Biochemist: The target is a thioesterase-like protein from Actinomycetes: MTAAESAPGTLVARMGIEIVEEDPRRLVARMPLTGNRQMYGFLHGGASAAFAQALATHAAALEAGPGGRVTGQELSCTHHRAARGEGWVEGVCTPLYLGDAFGTYDVAVHDRRGNRIASARLTCRLRRAAGPSARPAPTGESALSREPALSEESA

The starting binder is a nanobody, numbered sequentially along its chain: DVQLVESGGGLVQPGGSLRLSCAYSGSTSKFDFADWYRQAPGKERELVAGIGLRRRGRADSTNYADSVKGRFTISRDSAKNTVYLQMNSLKPEDTAVYYCNAIDMDKRIRYSYWGQGTQVTVSS

A model of the two together, with the target as the first chain:
Amino acid sequence: MTAAESAPGTLVARMGIEIVEEDPRRLVARMPLTGNRQMYGFLHGGASAAFAQALATHAAALEAGPGGRVTGQELSCTHHRAARGEGWVEGVCTPLYLGDAFGTYDVAVHDRRGNRIASARLTCRLRRAAGPSARPAPTGESALSREPALSEESA
Amino acid sequence: DVQLVESGGGLVQPGGSLRLSCAYSGSTSKFDFADWYRQAPGKERELVAGIGLRRRGRADSTNYADSVKGRFTISRDSAKNTVYLQMNSLKPEDTAVYYCNAIDMDKRIRYSYWGQGTQVTVSS
Repeated sequence: MTAAESAPGTLVARMGIEIVEEDPRRLVARMPLTGNRQMYGFLHGGASAAFAQALATHAAALEAGPGGRVTGQELSCTHHRAARGEGWVEGVCTPLYLGDAFGTYDVAVHDRRGNRIASARLTCRLRRAAGPSARPAPTGESALSREPALSEESA
Repeated sequence: DVQLVESGGGLVQPGGSLRLSCAYSGSTSKFDFADWYRQAPGKERELVAGIGLRRRGRADSTNYADSVKGRFTISRDSAKNTVYLQMNSLKPEDTAVYYCNAIDMDKRIRYSYWGQGTQVTVSS
């Protein structure tokens, strides 16, 4: 689990994201400003958004369980304040909605002075591993999942 | 109601070592992070090191300022509600008051608690 999160070459590893609480219902992490700055030295807004997405997709992966898959569907990120100086930003990810096929997560990002620098929401498609007690209609997927629900499966 | 008490500061020669401790107590002892800061005379308080306190069964999540990386080690003993800063190869520029900062994260509120500091003086 931890090794896969920190695997070399991943965005999480490159950005220095450290997840310190892996509870899928309350996931907590830090990300350094070093290596994630924009050209004027502030934390890059895209880094804040990527941080939020990393936390939410990790929480969703834990929710989906072993062998499950997660696809981000929609990320909304509002930047309230520039993060400056040295150190880290801190993120807390909690679910807003958890269904069989989707999870929506809230991520709050703060600087070390306690200012909220970003607020994000990510909706994830959850594809749990198939099991003996499949949810509705395991024998023929067409009976329930229907192709018309493609917007729920994301490209 | 929360109390953080730093200890272990003192006078030491360049190249020496000190171990700082931060004991936290009060009605809540479950923090998400603990950090060490320092402030030299006439300078702004700066981050030194940080540690995540809620990790279980894995190596601690630690972060360091570039100026101390390789020389300082932050660690913890959750059973004793204590965070440590092992400072090796001390230099005169490490002279400062060192402060412990504990952080309890709520989605809407970031609670931050500070100790009163412990003096570290590095001089020949």

How does it sit?

Structural biologist: The structures and binding effects are all predictions and may be mistaken. The nanobody lies across the target's strands and neighbouring loops. In CDR1, F33 rests on target V20, V28, R30 and E90, while D32 and D35 pair with target R26 and R30. CDR2 arginines meet the target loop from V20 to E22, and CDR3 reaches around target E90. This design is our first reference.

Biochemist: Compare the F33W, R55I mutant with the reference: which is predicted to bind more tightly?

Structural biologist: The reference, by far. The mutant has no reliable placement. Tryptophan may be too large for F33's site, while isoleucine removes the charge of CDR2's R55, which lies against target V20 beside an acidic stretch. Either swap could be responsible.

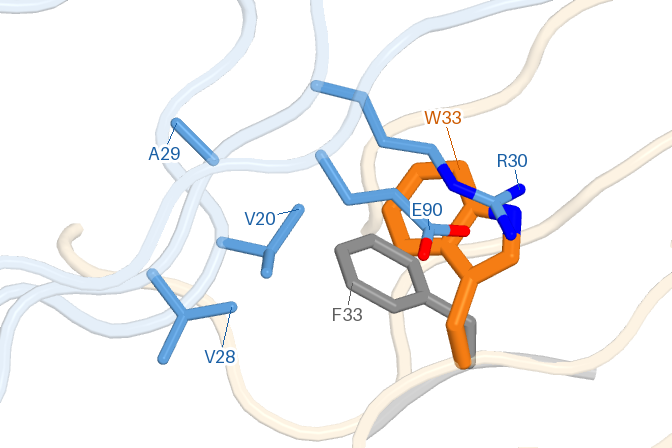
F33W overlaid on the earlier pose near target V20, V28, R30 and E90, with the old side chain gray, the new orange and target residues blue. The close-ups each come from a single predicted structure, whose polar contacts are dashed; the description keeps to bonds found in a majority of the models.

Biochemist: Is the predicted effect of D104Y with R108F positive, negative or null?

Structural biologist: Strongly positive, so both CDR3 swaps enter the reference. D104 makes no lasting contact, whereas Y104 leans on target R26. R108 only grazes target R116, whereas F108 hydrogen-bonds to it through the backbone. Framework hydrogen bonds to target E18 and W88 disappear. Aromatic cover and less like-charge repulsion may help, but the credit can't be divided here.

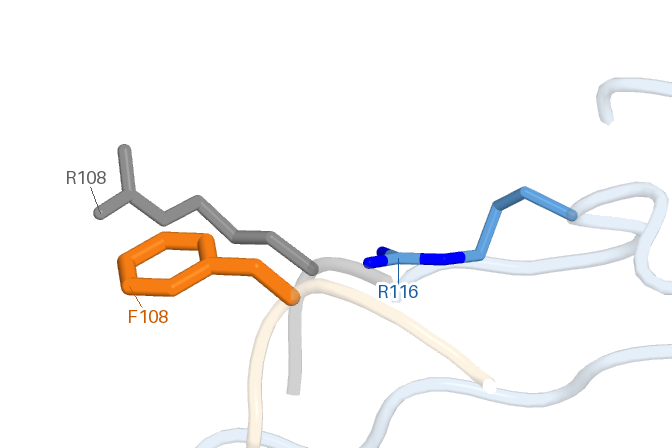
R108F beside target R116.

Biochemist: Does F33N with I103V improve complementarity in the model?

Structural biologist: No, predicted binding worsens sharply, and the pose becomes uncertain. Small, polar asparagine probably cannot replace a ring covering target V20 and V28. CDR3's I103 only brushes target R30 and E90, though shortening it could also matter.

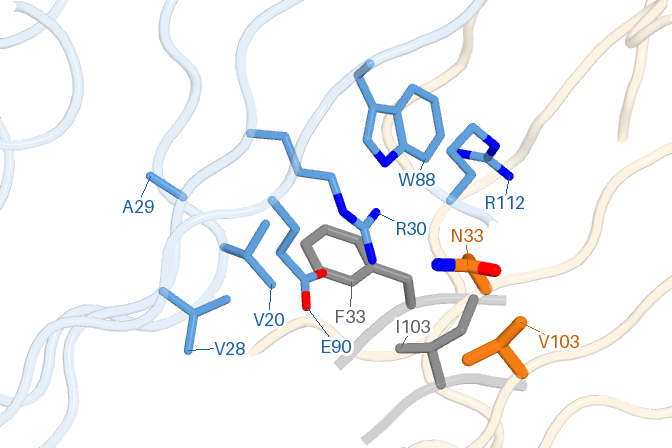
F33N and I103V near target V20, V28, R30 and E90.

Biochemist: Is M105Y a predicted upgrade?

Structural biologist: Yes, an upgrade, and the new reference. This CDR3 methionine lies along target V28, E90, G91 and V92. Tyrosine keeps the backbone hydrogen bond to target R26, lies against E90, V92 and H110, and adds a hydrogen bond to E90. A ring with a polar tip seems to suit this mixed surface. Binder F108 also settles onto target V92 and D106, while Y104 leaves target R26.

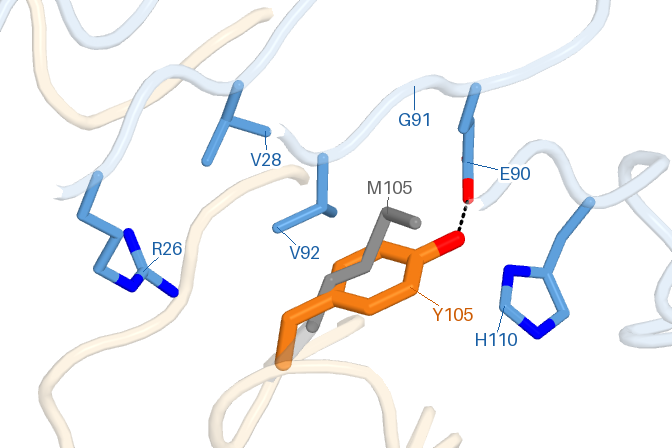
M105Y among target R26, V28, E90, V92 and H110.

Biochemist: Is the F33Y, D35F mutant worth pursuing for binding?

Structural biologist: No, it is predicted to bind far worse, with no settled pose. D35F removes CDR1's salt bridge to target R30, and F33Y brings a hydroxyl into a partly nonpolar site. Both are plausible costs.

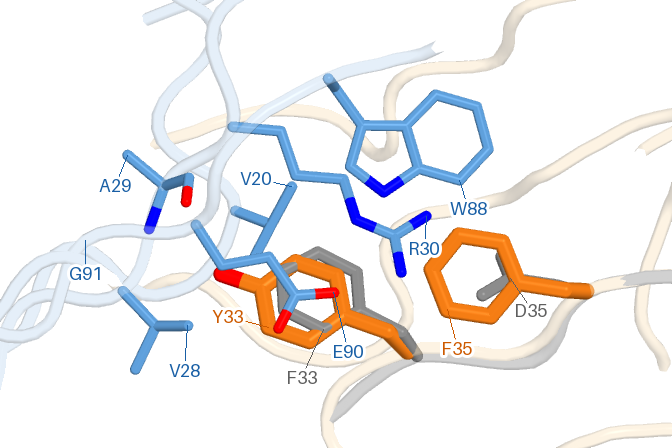
F33Y and D35F superimposed on the earlier pose, near target V20, R30, W88 and E90.

Biochemist: Does F33L alone make a better or a worse binder?

Structural biologist: A much worse one, by prediction, and its position on the target is unclear. Leucine is still hydrophobic, so that property seems insufficient. Spanning target V20, V28, R30 and E90 probably takes phenylalanine's broad, flat face.

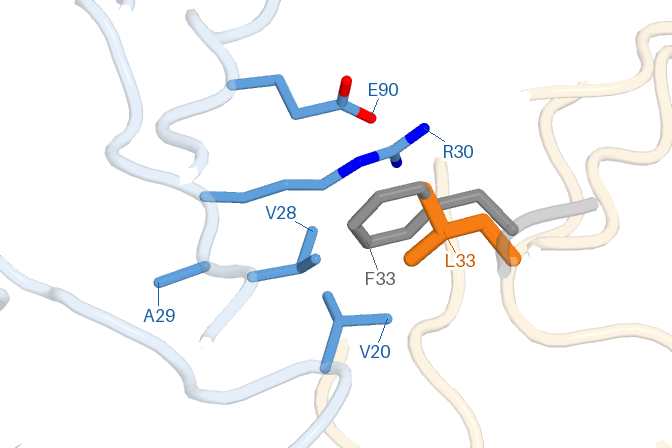
F33L with target V20, V28, R30 and E90.

Biochemist: Which should bind more tightly, the R54K, Y105E mutant or the reference?

Structural biologist: The reference, by a wide predicted margin. The mutant finds no convincing fit. In CDR2, lysine could in principle keep R54's salt bridge to target E21. Y105E looks more disruptive, replacing a hydrogen-bonding ring with a negative charge beside target E90, but the swaps aren't separated.

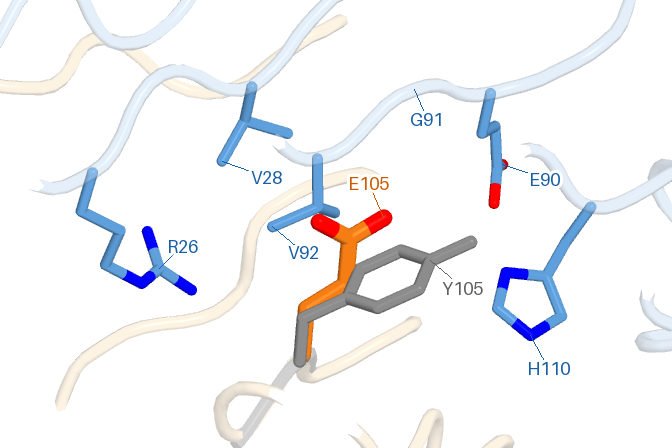
Y105E placed on the earlier pose, near target E90, V92 and H110.

Biochemist: What is the expected effect of Y104L with R110F on affinity?

Structural biologist: Strongly negative, leaving no dependable pose. Binder Y104 has no persistent contact in the reference. CDR3's R110, however, forms a salt bridge with target E90 and a hydrogen bond to the backbone of target R112. Phenylalanine's side chain can do neither, making it the likelier cause.

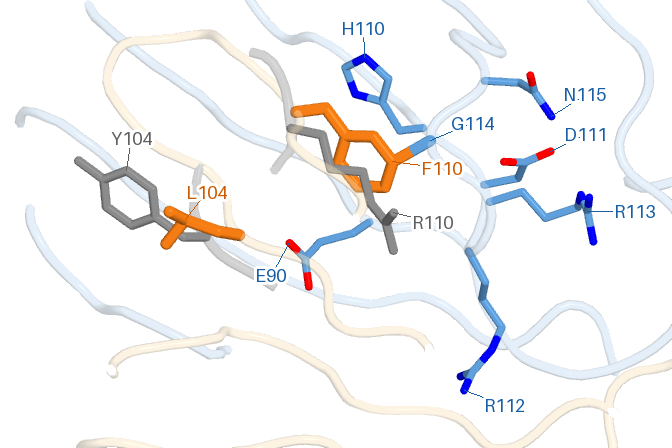
R110F and Y104L near target E90, H110, R112 and G114.

Biochemist: Do F33Y and R55L improve the modelled fit?

Structural biologist: No, predicted binding is far worse, and the docking is unresolved. Binder R55 lies against target T2 and V20 and hydrogen-bonds to the backbone of I19 and V20. Leucine offers no polar side chain for that loop. With F33Y again present, neither swap can be blamed alone.

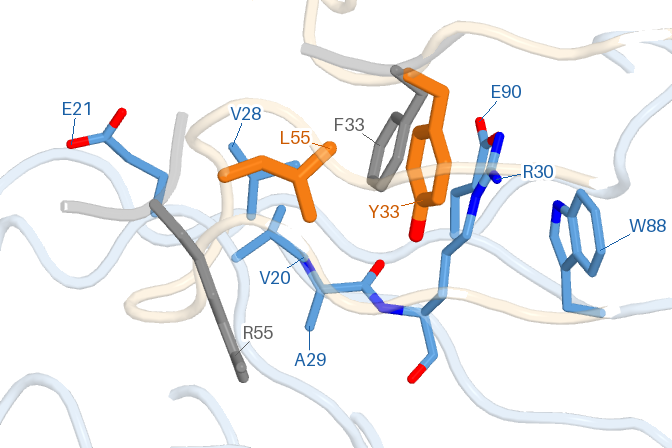
F33Y and R55L overlaid on the earlier pose, near target V20, E21, V28 and R30.

Biochemist: Is K107V with F108R an upgrade?

Structural biologist: No, a predicted downgrade. At CDR3 position 107, lysine and valine both just skim target V92 and T94. R108 trades the ring's contacts with target V92 and A108 for a hydrogen bond to T94 and a salt bridge with D106. Binder Y105 also loses contact with target H110. The new polar bonds evidently don't ensure a gain.

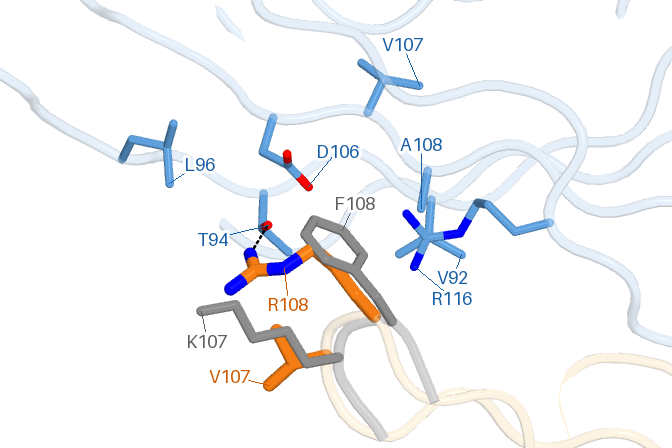
F108R and K107V near target V92, T94, D106 and A108.

Biochemist: Is F108R by itself worth pursuing?

Structural biologist: Not for binding, which is predicted to be about unchanged, so the reference keeps F108. The arginine makes only glancing contacts, and binder R54, R55 and Y105 each lose some packing. The contacts don't explain why this costs so little. It does suggest that the previous loss involves K107V, alone or in combination.

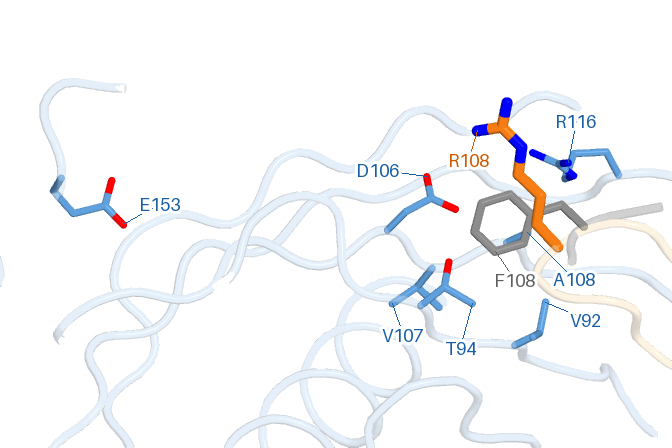
F108R near target V92, D106, A108 and R116.

Biochemist: Do G52L and K107G make a better or a worse binder?

Structural biologist: A better one, by prediction, and both join the reference. CDR2's G52 scarcely reaches target V20, whereas leucine nestles against E18, I19, V20 and R30, apparently filling a gap. G107 remains marginal to the interface but may let CDR3 relax. Binder Y105 gains contact with target V28 and a hydrogen bond to H110, while binder R55 loses its backbone bond to target V20. The gain belongs to the pair.

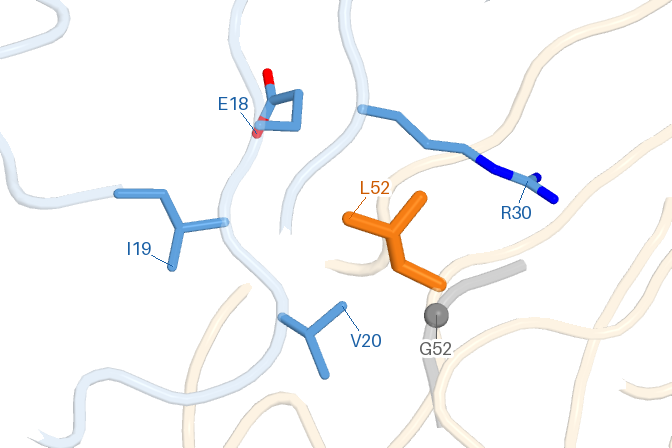
G52L against target E18, I19, V20 and R30.

Biochemist: Between the F33R, D35E mutant and the reference, which is expected to bind more tightly?

Structural biologist: The reference, by a long way. The mutant can't be placed with confidence. Arginine replaces the ring with a positive charge near target R30. Glutamate keeps D35's charge, but its extra length may spoil the salt bridge to that same arginine.

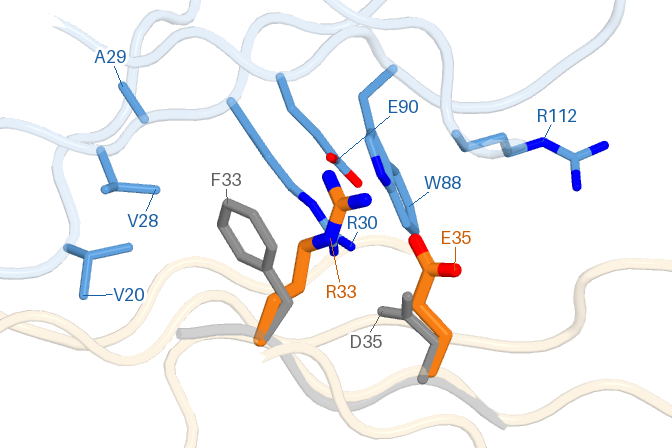
F33R and D35E superimposed on the earlier pose, near target V20, V28, R30 and E90.

Biochemist: Is the computed effect of G50R with F108K positive, negative or null?

Structural biologist: Heavily negative, with no trustworthy pose. CDR2's G50 sits at the fringe of target R30 and W88, where arginine could bring crowding and repulsion. F108K removes a ring from target V92 and A108, but since arginine is tolerated there in an earlier reference, I suspect G50R more.

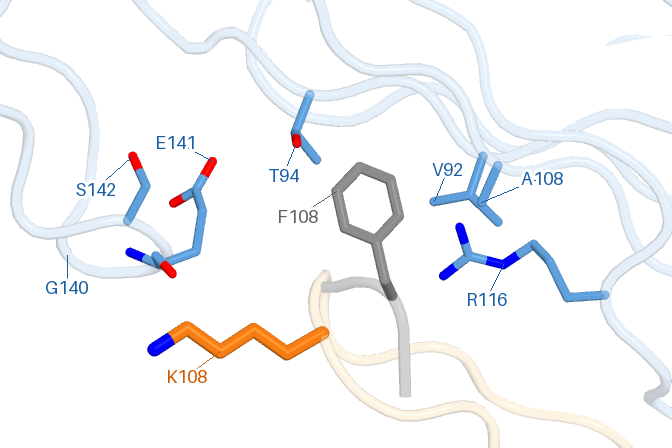
F108K set on the earlier pose, near target V92, T94 and A108.

Biochemist: Does Y105Q improve complementarity?

Structural biologist: No, predicted binding falls steeply, and no clear pose remains. Tyrosine covers target V28, E90, V92 and H110 and hydrogen-bonds to E90 and H110. Glutamine can hydrogen-bond too, but lacks the nonpolar surface that both tyrosine and the original methionine offer, which is probably the problem.

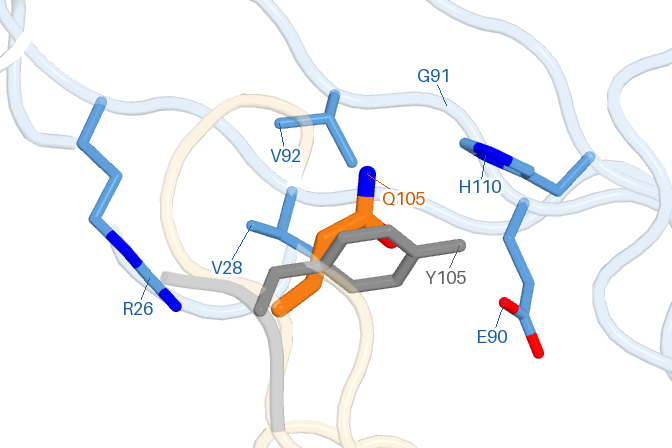
Y105Q overlaid on the earlier pose, among target V28, E90, V92 and H110.

Biochemist: Is F33Y with Y104E an upgrade?

Structural biologist: No, a large predicted downgrade, with an uncertain binding position. Binder Y104 has only a light contact with target R26, and glutamate might have paired with it. Every mutant carrying F33Y fares badly, suggesting that the hydroxyl fits poorly, although that swap never appears alone.

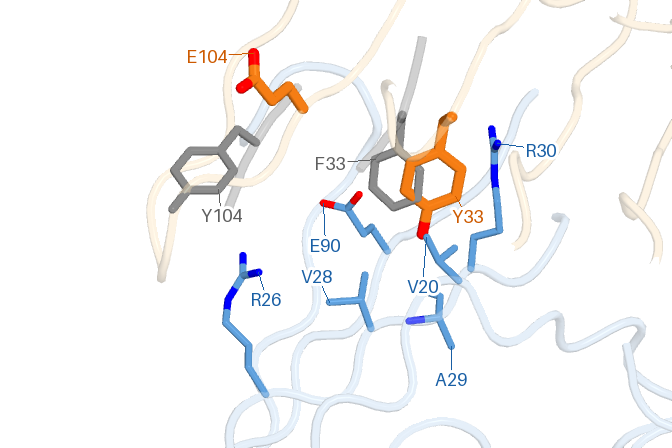
F33Y and Y104E near target V20, R26, V28 and R30.

Biochemist: Is the D32L, R110F mutant worth pursuing?

Structural biologist: No, it is expected to bind far worse and has no well-defined pose. Binder D32 pairs with target R26, and binder R110 with target E90. Hydrophobic replacements remove both salt bridges, perhaps leaving those target charges covered but unpartnered.

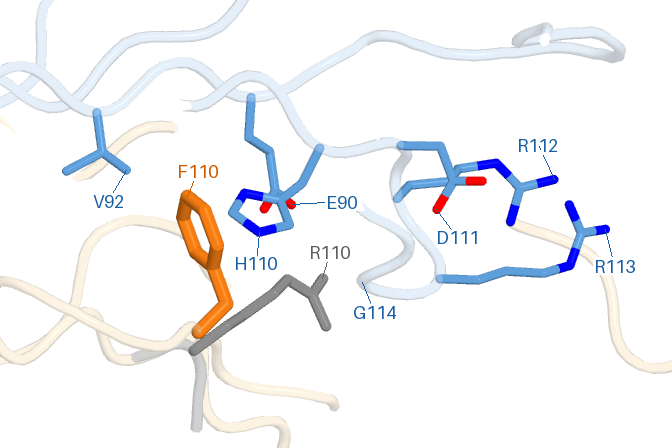
R110F placed on the earlier pose, near target E90, H110, R112 and G114.

Biochemist: Do F108R and R110L give a better or a worse binder?

Structural biologist: A far worse one in the prediction, without a credible pose. F108R alone is roughly neutral in an earlier reference, which points toward R110L. Leucine cannot reproduce arginine's bonds to target E90 and the backbone of target R112.

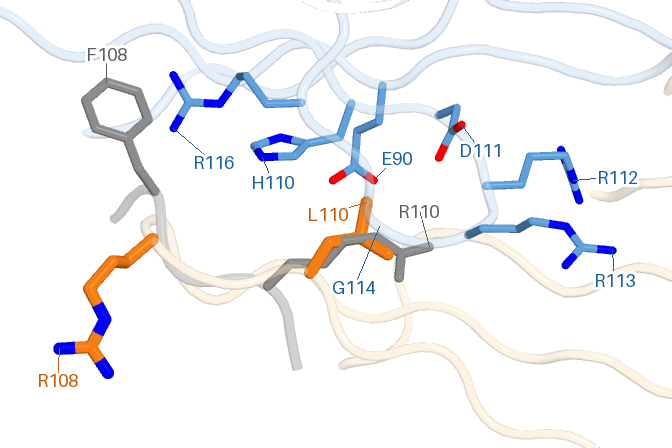
R110L and F108R near target E90, H110, R112 and R116.

Biochemist: Which design comes out best overall?

Structural biologist: The one carrying G52L, D104Y, M105Y, K107G and R108F. It is predicted to bind far better than the start, with a confidently modelled interface: DVQLVESGGGLVQPGGSLRLSCAYSGSTSKFDFADWYRQAPGKERELVAGILLRRRGRADSTNYADSVKGRFTISRDSAKNTVYLQMNSLKPEDTAVYYCNAIYYDGFIRYSYWGQGTQVTVSS

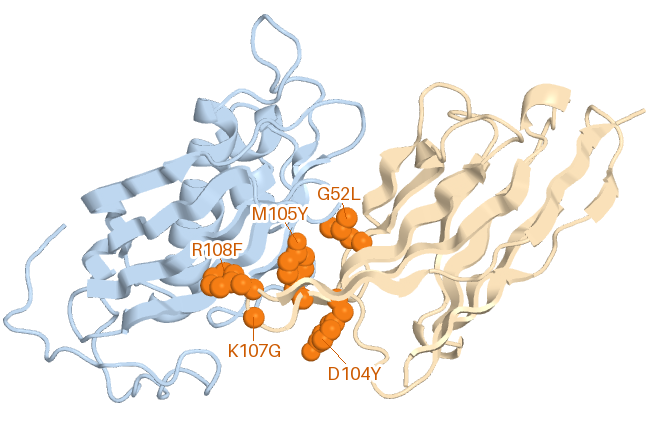
The final complex, with the target pale blue, the binder pale orange and the side chains that differ from the start as orange spheres.

Biochemist: What does this target want from a binder?

Structural biologist: The predictions favor a core of well-fitted rings: phenylalanine at binder position 33, over target V20, V28 and R30, and tyrosine at 105, over target V92 and bonded to E90 and H110. Single swaps support both. Leucine at 52 against the target's E18 to V20 stretch is favored together with glycine at 107. Tyrosine at 104 and phenylalanine at 108 also arrive together, though 108 can take arginine.

Around that core, the predictions favor keeping complementary charges: binder D32 and D35 facing target R26 and R30, binder R110 facing target E90, and CDR2 arginines facing target E18, E21 and E22. That evidence is less direct, because swaps at these positions always come with another. Avoid replacing F33, even with something similar, putting glutamine or glutamate at 105, crowding position 50, or trading salt bridges for hydrophobic side chains.